Researcher: The binder covers a helical, largely acidic patch on bacterial isopentenyl-diphosphate delta-isomerase.

The target sequence is: MTESVILVDGQDNMTGTMEKMEAHRLGVLHRAFSVFIFNKKGQLLLQQRAFDKYHSGGKWTNTCCSHPNPGEETLEAAHRRLNEEMGMECTLRYAFNFIYRAGFEDGLSEHEFDHVFWGISADNPVPEPKEVAAFKFMSMDDLAADIESNPARYTEWLKICFDRVIEVHEQLF

The starting design, an 82-residue minibinder, is: NIPPEEFIRDRIDPSDEEEKKMAARFTARVPVKTRIFARHAAEANGGDTELTPQQQAELQALVAAIEAEFLAELAEYRREQQ

Predicted complex (target, then binder):
Amino acid sequence: MTESVILVDGQDNMTGTMEKMEAHRLGVLHRAFSVFIFNKKGQLLLQQRAFDKYHSGGKWTNTCCSHPNPGEETLEAAHRRLNEEMGMECTLRYAFNFIYRAGFEDGLSEHEFDHVFWGISADNPVPEPKEVAAFKFMSMDDLAADIESNPARYTEWLKICFDRVIEVHEQLF
Amino acid sequence: NIPPEEFIRDRIDPSDEEEKKMAARFTARVPVKTRIFARHAAEANGGDTELTPQQQAELQALVAAIEAEFLAELAEYRREQQ
Repeated sequence: MTESVILVDGQDNMTGTMEKMEAHRLGVLHRAFSVFIFNKKGQLLLQQRAFDKYHSGGKWTNTCCSHPNPGEETLEAAHRRLNEEMGMECTLRYAFNFIYRAGFEDGLSEHEFDHVFWGISADNPVPEPKEVAAFKFMSMDDLAADIESNPARYTEWLKICFDRVIEVHEQLF
Repeated sequence: NIPPEEFIRDRIDPSDEEEKKMAARFTARVPVKTRIFARHAAEANGGDTELTPQQQAELQALVAAIEAEFLAELAEYRREQQ
């Protein structure tokens, strides 16, 4: 089963499609999304990536992140993957976007136009164990402290966008 | 001027786990708020990251407010322990 991603320019205009692993080998800019679900207390739902993920296995990250399939709207993909990875359904709101690049071992790299969504839910996740090793809820203050003290525990994209997520969270809680 | 991390650390009882957690939260809040402030300041300065004297004073006031909030929370926690 071959997954493809949507290639984009710096303004998020589609320029083509490419097989996911090839896009990461070549480091080409492609569309992605990140989901941040808060509970009613304002704590963030984090996932620990399965240890055998192609990169960043075992690291902690935001609720869900992935790629739209060719022809799929980004919000639609965010709802689909939230359900597939975390067993959750939640109204999602658009927050912001950012472009980042990060290098990984074995010549893989990530270059993404990342669309960030948030939601609030009272539900607990039912994670897909093939993709998610664990989950937890953390206050944003506790998360900030742990990122500062133990940055290697967390994915690069979470650390890159964290301050902007703090700004979003402050407007909600 | 005492760095905010030292200010906070010097005032807690290191044998009290709740005071240590409180110190960690407030210590981490300072660099987060500082980075957010600096990004907005750079936007206001047309991309220039050098803070104006007014912006430097505003940042100092922001840090002082975080330290004051820490002291208030610490005092309330200690009051609840009596």

How do they meet?

Modeller: Through the binder's second helix. Its Arg25 rests on the target's Asp141 and Asp142, Ala28 on Ala144 and Ala145, Val32 on Ile166, and Ile36 on Asp163, Ile166 and Glu167. Binder Arg29, Lys33, Arg35 and Arg39 form salt bridges with target Asp141, Glu170, Asp163 and Glu167 respectively, and binder His40 hydrogen-bonds to Glu167. All structures and binding effects here are computed, not measured, and may be mistaken.

Researcher: Does K33Q improve binding to the target?

Modeller: Yes, it is predicted to. Binder Lys33's salt bridge with target Glu170 becomes a hydrogen bond from Gln33. A neutral amide apparently suits this carboxylate, though the contacts don't explain why it beats lysine. K33Q enters the template, the best design so far, on which each new trial builds.

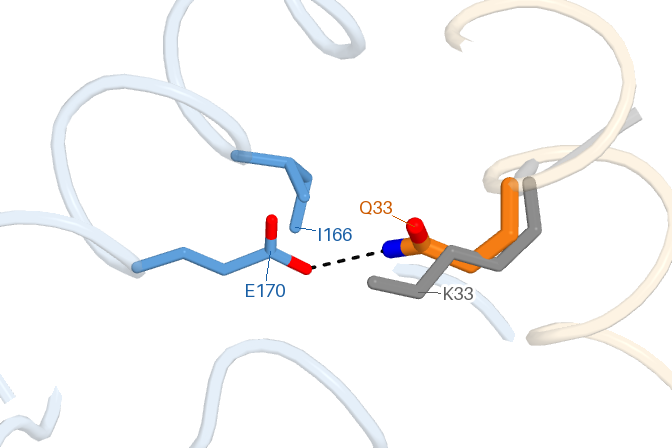
K33Q is shown with target Ile166 and Glu170, the old side chain in gray, the new in orange and target residues in blue. Dashes in these pictures mark polar contacts in a single prediction; some don't hold up in repeat predictions, and the text doesn't count them.

Researcher: Would Q33E make this a weaker binder?

Modeller: Yes, a far weaker one in the prediction. Binder Gln33 hydrogen-bonds to target Glu170, whereas the glutamate variant has no reliable placement. Glutamate is similar in shape, but probably brings repulsion where the amide supplies a hydrogen-bond donor. Gln33 stays.

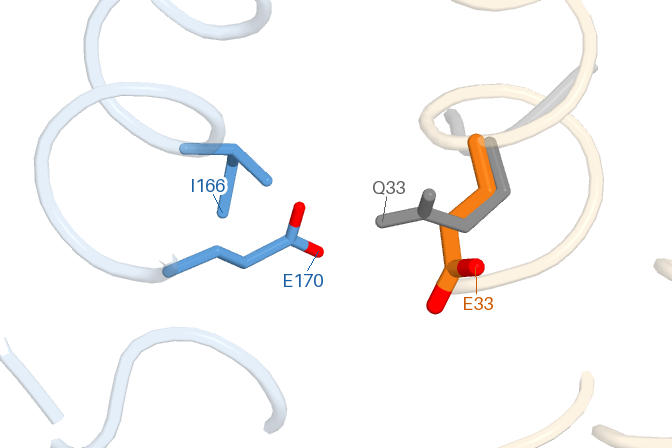
Q33E is overlaid on the template's pose beside target Ile166 and Glu170.

Researcher: Is binding better after F26Y, or not?

Modeller: Not better; predicted binding is about the same. Neither ring makes lasting contact with the target from this spot on the binder's second helix, so the added hydroxyl presumably has little to offer. The template keeps Phe26.

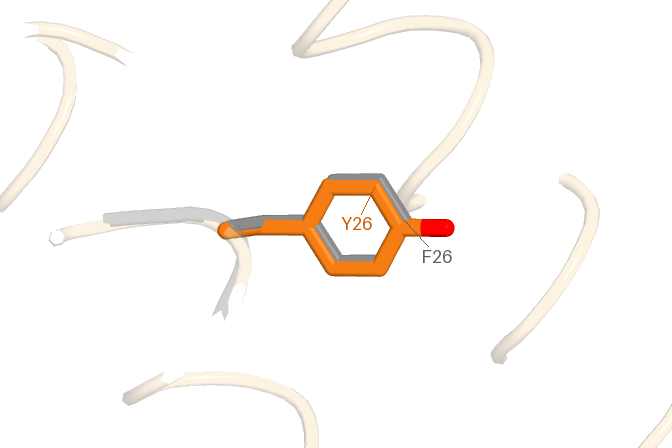
F26Y is shown with no target residue near enough to draw.

Researcher: Predict the direction in which I2S shifts affinity.

Modeller: Neither direction; affinity is expected to stay roughly level. Binder position 2 lies in a loop, and neither hydrophobic isoleucine nor polar serine steadily touches the target. The mutation is not carried forward.

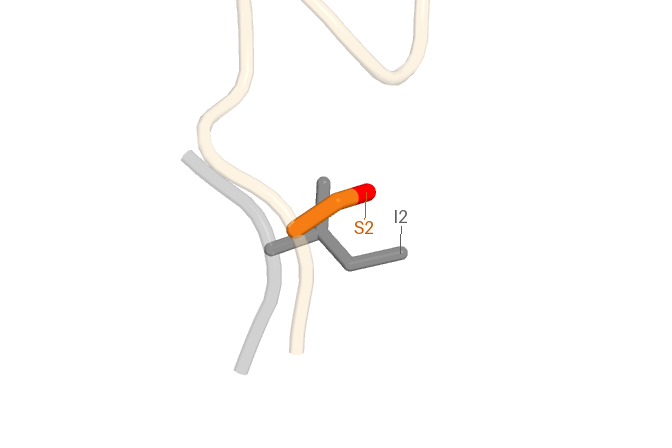
I2S is shown with no target residue within drawing range.

Researcher: Does R29L improve binding?

Modeller: No, it makes predicted binding much worse. Arg29, on the binder's interface helix, pairs with target Asp141, and with leucine no dependable complex emerges. Leucine cannot form that salt bridge, which likely accounts for the loss. Arg29 remains.

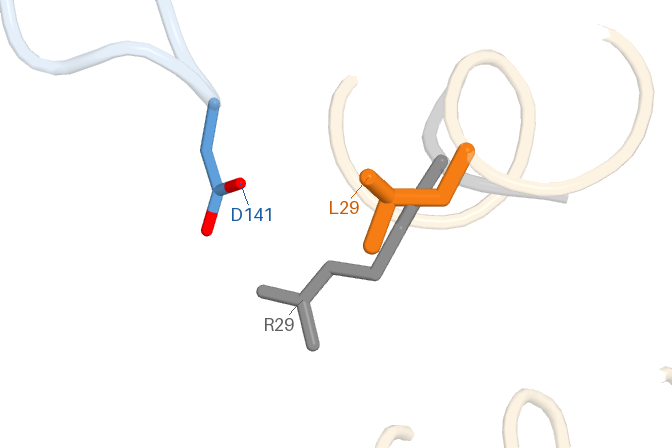
R29L is shown beside target Asp141.

Researcher: I wonder whether I36R weakens the binder.

Modeller: Yes, it is modelled as far weaker. Binder Ile36 nestles against target Asp163, Ile166 and Glu167, while the arginine variant cannot be placed with confidence. Despite the nearby acids, this spot seems to call for compact nonpolar packing, which a long, charged side chain supplies poorly. Ile36 stays.

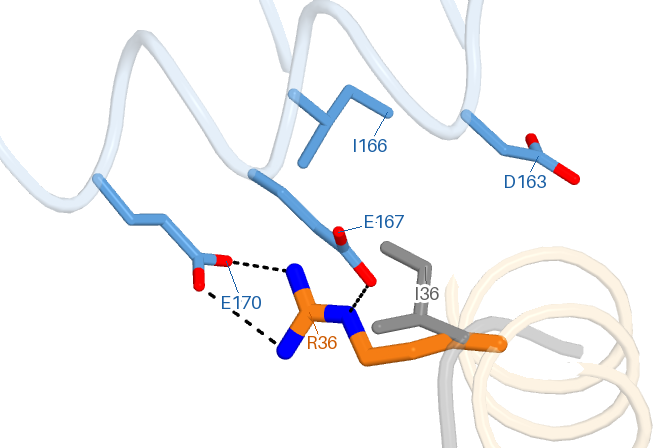
I36R is shown among target Asp163, Ile166, Glu167 and Glu170.

Researcher: Is binding better after V32M?

Modeller: No, it's predicted to be far worse. Binder Val32, in the middle of the contact face, touches target Ile166. Methionine keeps that contact and also reaches target Phe162, but its longer, more flexible chain may disturb the fit of the helix. The template retains valine.

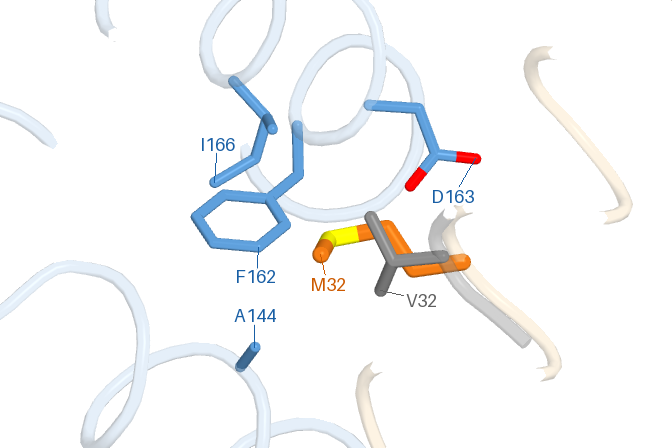
V32M is shown with target Ala144, Phe162, Asp163 and Ile166.

Researcher: Which way does H40N shift affinity?

Modeller: Downward; predicted affinity drops sharply. In the template, His40 sits at one end of the contact face, both hydrogen-bonding to target Glu167 and lying against it. Asparagine preserves only the hydrogen bond, suggesting that the ring's packing matters. His40 is kept.

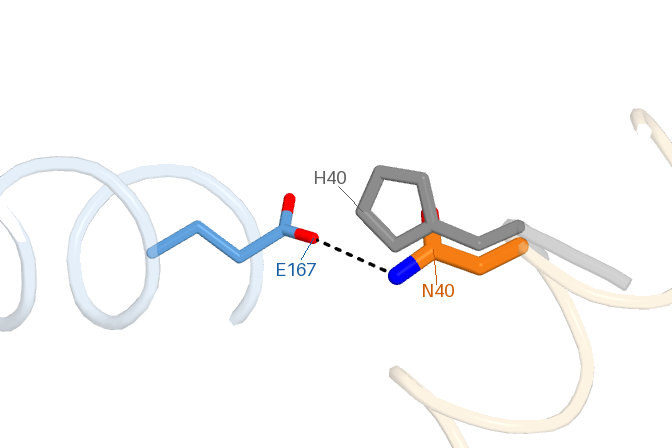
H40N is shown beside target Glu167.

Researcher: Does P31K improve binding to the target?

Modeller: Yes, modelled binding improves. Binder Pro31 has no stable target contact, whereas Lys31 leans against target Glu148. No salt bridge appears, but a positive charge plausibly suits that acidic neighbour. Replacing proline, which lacks a backbone amide hydrogen, might also steady the second helix. P31K joins K33Q in the template.

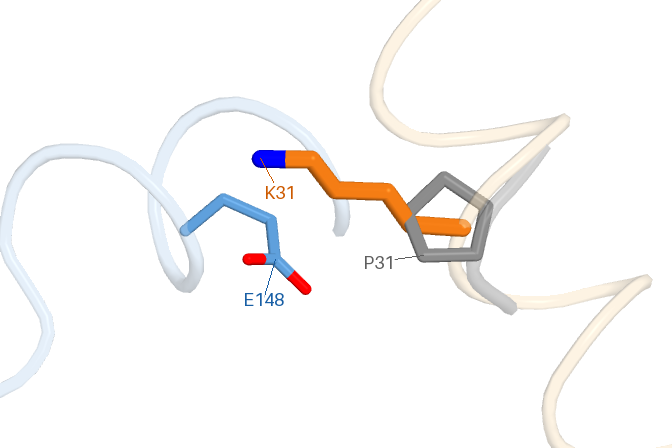
P31K is shown next to target Glu148.

Researcher: With binder Lys31 in place, does H40N make a weaker binder?

Modeller: Yes, a weaker one by prediction, though the drop is smaller than before. Asparagine again holds the hydrogen bond to target Glu167 and loses histidine's packing against it. The same pattern in both backgrounds supports a role for the ring, and binder His40 stays.

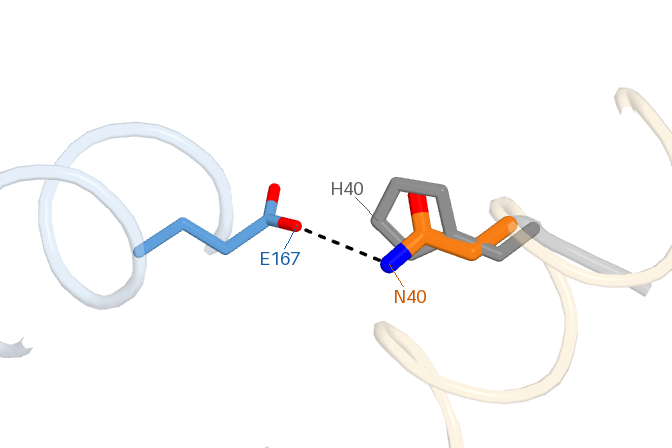
H40N is shown on the updated template with target Glu167.

Researcher: Is binding better after R35Y, or not?

Modeller: It is computed to be much worse. Arg35, on the binder's second helix, both presses against target Asp163 and forms a salt bridge with it. The tyrosine variant has no trustworthy bound arrangement, perhaps because a rigid, neutral ring cannot replace that charge pairing. Arg35 is retained.

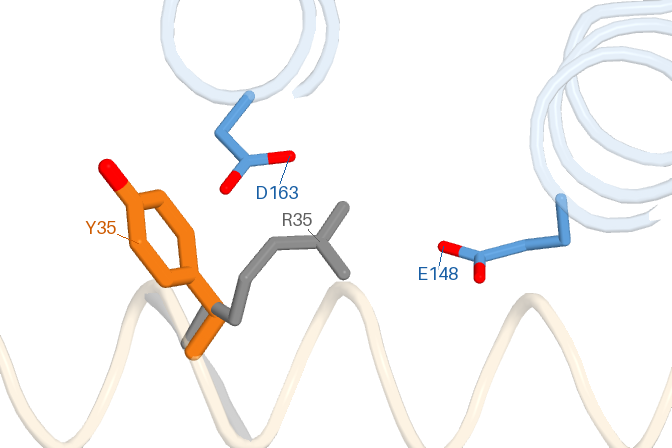
R35Y is superimposed on the template's pose near target Glu148 and Asp163.

Researcher: Predict how I36A shifts affinity.

Modeller: Downward, with a large drop expected. Binder Ile36 spans target Asp163, Ile166 and Glu167, and with alanine the binder's position becomes uncertain. A lone methyl group probably leaves that space unfilled. Taken with I36R, this suggests that both size and nonpolar character count, and isoleucine stays.

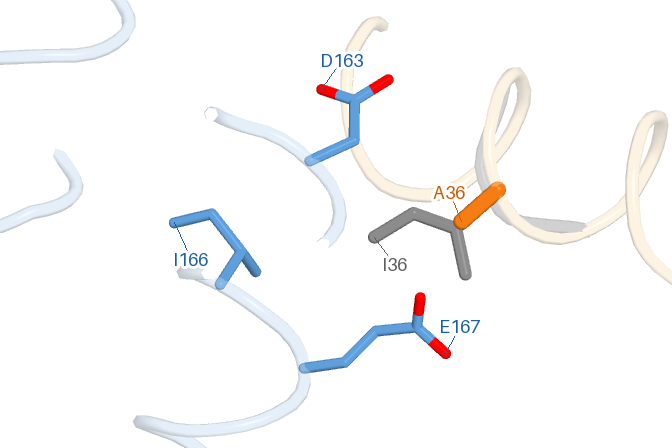
I36A is laid over the template's pose with target Asp163, Ile166 and Glu167.

Researcher: Does A28I improve binding?

Modeller: No, predicted binding is far worse. Binder Ala28 sits against target Ala144 and Ala145. Isoleucine touches both and adds target Glu148, but facing alanines let helices approach closely, and a bulky side chain may hinder that approach. The template keeps Ala28.

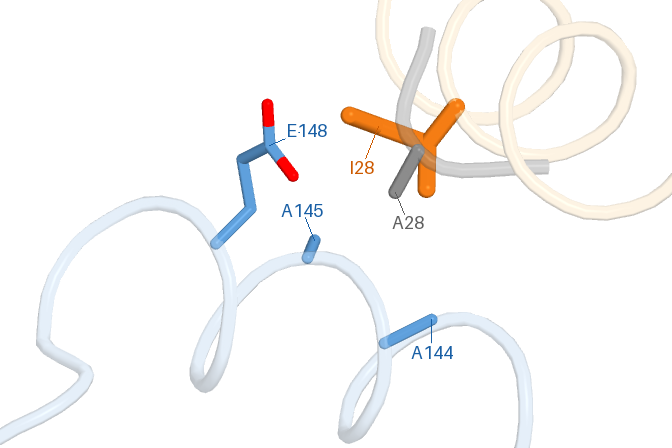
A28I is shown with target Ala144, Ala145 and Glu148.

Researcher: Can you tell me if R35M makes this a weaker binder?

Modeller: Yes, much weaker, according to the prediction. Methionine still rests on target Asp163 but loses arginine's salt bridge. Elsewhere, binder Arg25 gains a salt bridge with target Asp142, binder Val32 reaches target Phe162, and binder Glu5 comes near the like-charged target Glu148. Those shifts complicate the reading, but methionine and tyrosine both point to a need for the positive charge. Arg35 stays.

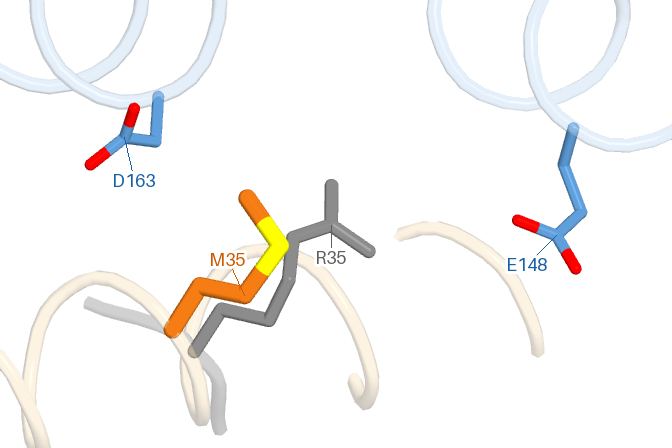
R35M is shown with target Glu148 and Asp163.

Researcher: Is binding better after K31E?

Modeller: No, it's modelled as far worse. Binder Lys31 lies against target Glu148, whereas Glu31 sets a negative charge beside it, and binder His40 also loses its packing on target Glu167. Repulsion is the likely cause, so simply being free of proline seems insufficient here. Lys31 remains.

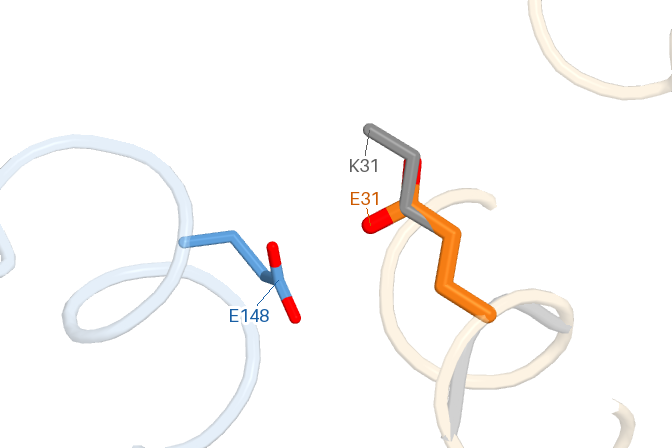
K31E is shown beside target Glu148.

Researcher: In which direction does A28L move affinity?

Modeller: Downward; computed affinity falls steeply. Where binder Ala28 meets target Ala144 and Ala145, leucine yields no convincing complex. Leucine generally suits helices better than isoleucine does, so their shared bulk is the more plausible problem. Alanine is kept.

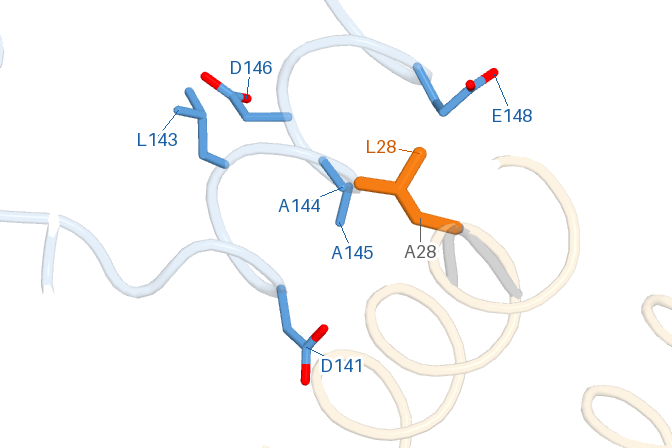
A28L is overlaid on the template's pose among target Asp141, Leu143, Ala144, Ala145, Asp146 and Glu148.

Researcher: Does R39Y improve binding to the target?

Modeller: No, it is expected to make binding much worse. Arg39, on the binder's interface helix, forms a salt bridge with target Glu167 while lying near the positive target Arg164. The tyrosine variant cannot be reliably positioned, suggesting that the bridge is worth more than any relief from repulsion. Arg39 stays.

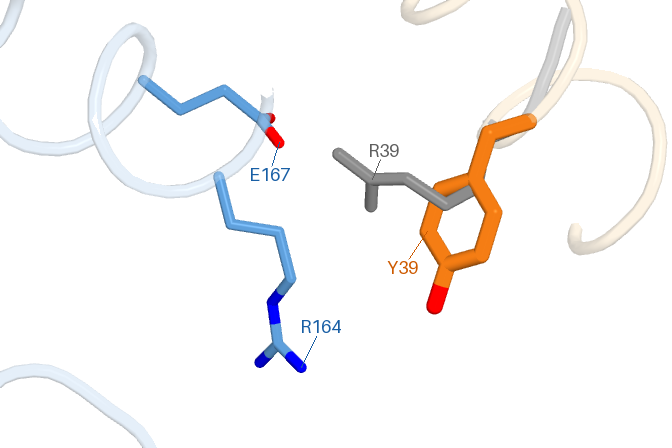
R39Y is superimposed on the template's pose beside target Arg164 and Glu167.

Researcher: I wonder if I36V makes the binder weaker.

Modeller: Yes, it is predicted to be weaker. Valine keeps binder Ile36's contacts with target Asp163 and Glu167 but, one carbon smaller, no longer reaches target Ile166. That lost hydrophobic contact probably explains the decline, which is milder than with alanine or arginine. The template keeps Ile36.

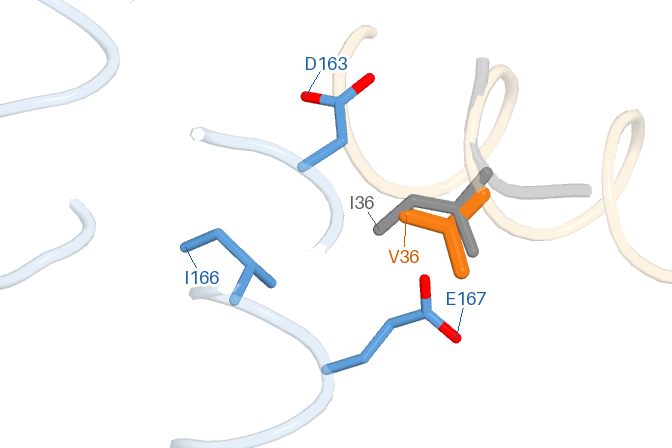
I36V is shown with target Asp163, Ile166 and Glu167.

Researcher: Which design comes out best overall?

Modeller: K33Q/P31K, which is predicted to bind far better than the starting design and has a confidently modelled interface.

Its sequence is: NIPPEEFIRDRIDPSDEEEKKMAARFTARVKVQTRIFARHAAEANGGDTELTPQQQAELQALVAAIEAEFLAELAEYRREQQ

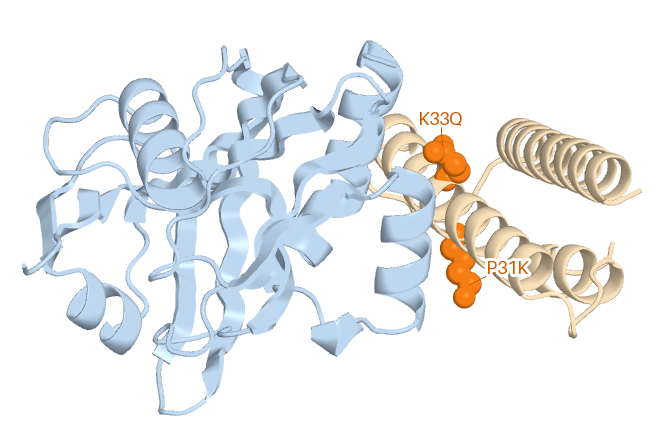
The whole complex shows the target in pale blue and the binder in pale orange, with the K33Q/P31K side chains as orange spheres.

Researcher: What does this target want from a binder?

Modeller: The predictions favor a helix with a closely fitted nonpolar centre and positive or neutral polar groups around it. At the centre, they prefer the binder's small Ala28 against target Ala144 and Ala145, with binder Val32 and Ile36 meeting target Ile166. Around these, they favor binder Arg29, Arg35 and Arg39 paired with target Asp141, Asp163 and Glu167, and binder Lys31 beside target Glu148. Binder Gln33 offers an amide to target Glu170, and binder His40 offers both a ring and a hydrogen bond to target Glu167. Binder Arg25 also touches the target, but no trial tests it.

On the binder, the predictions argue against glutamate at 31 or 33, uncharged replacements for the bridging arginines, asparagine at 40, extra bulk at 28 or 32, and a smaller or positively charged residue at 36. The mutations at 2 and 26, which lack steady contacts, make little difference. Predicted binding on this surface follows how well size and charge are matched, and a side chain that merely touches more of the target can fare much worse.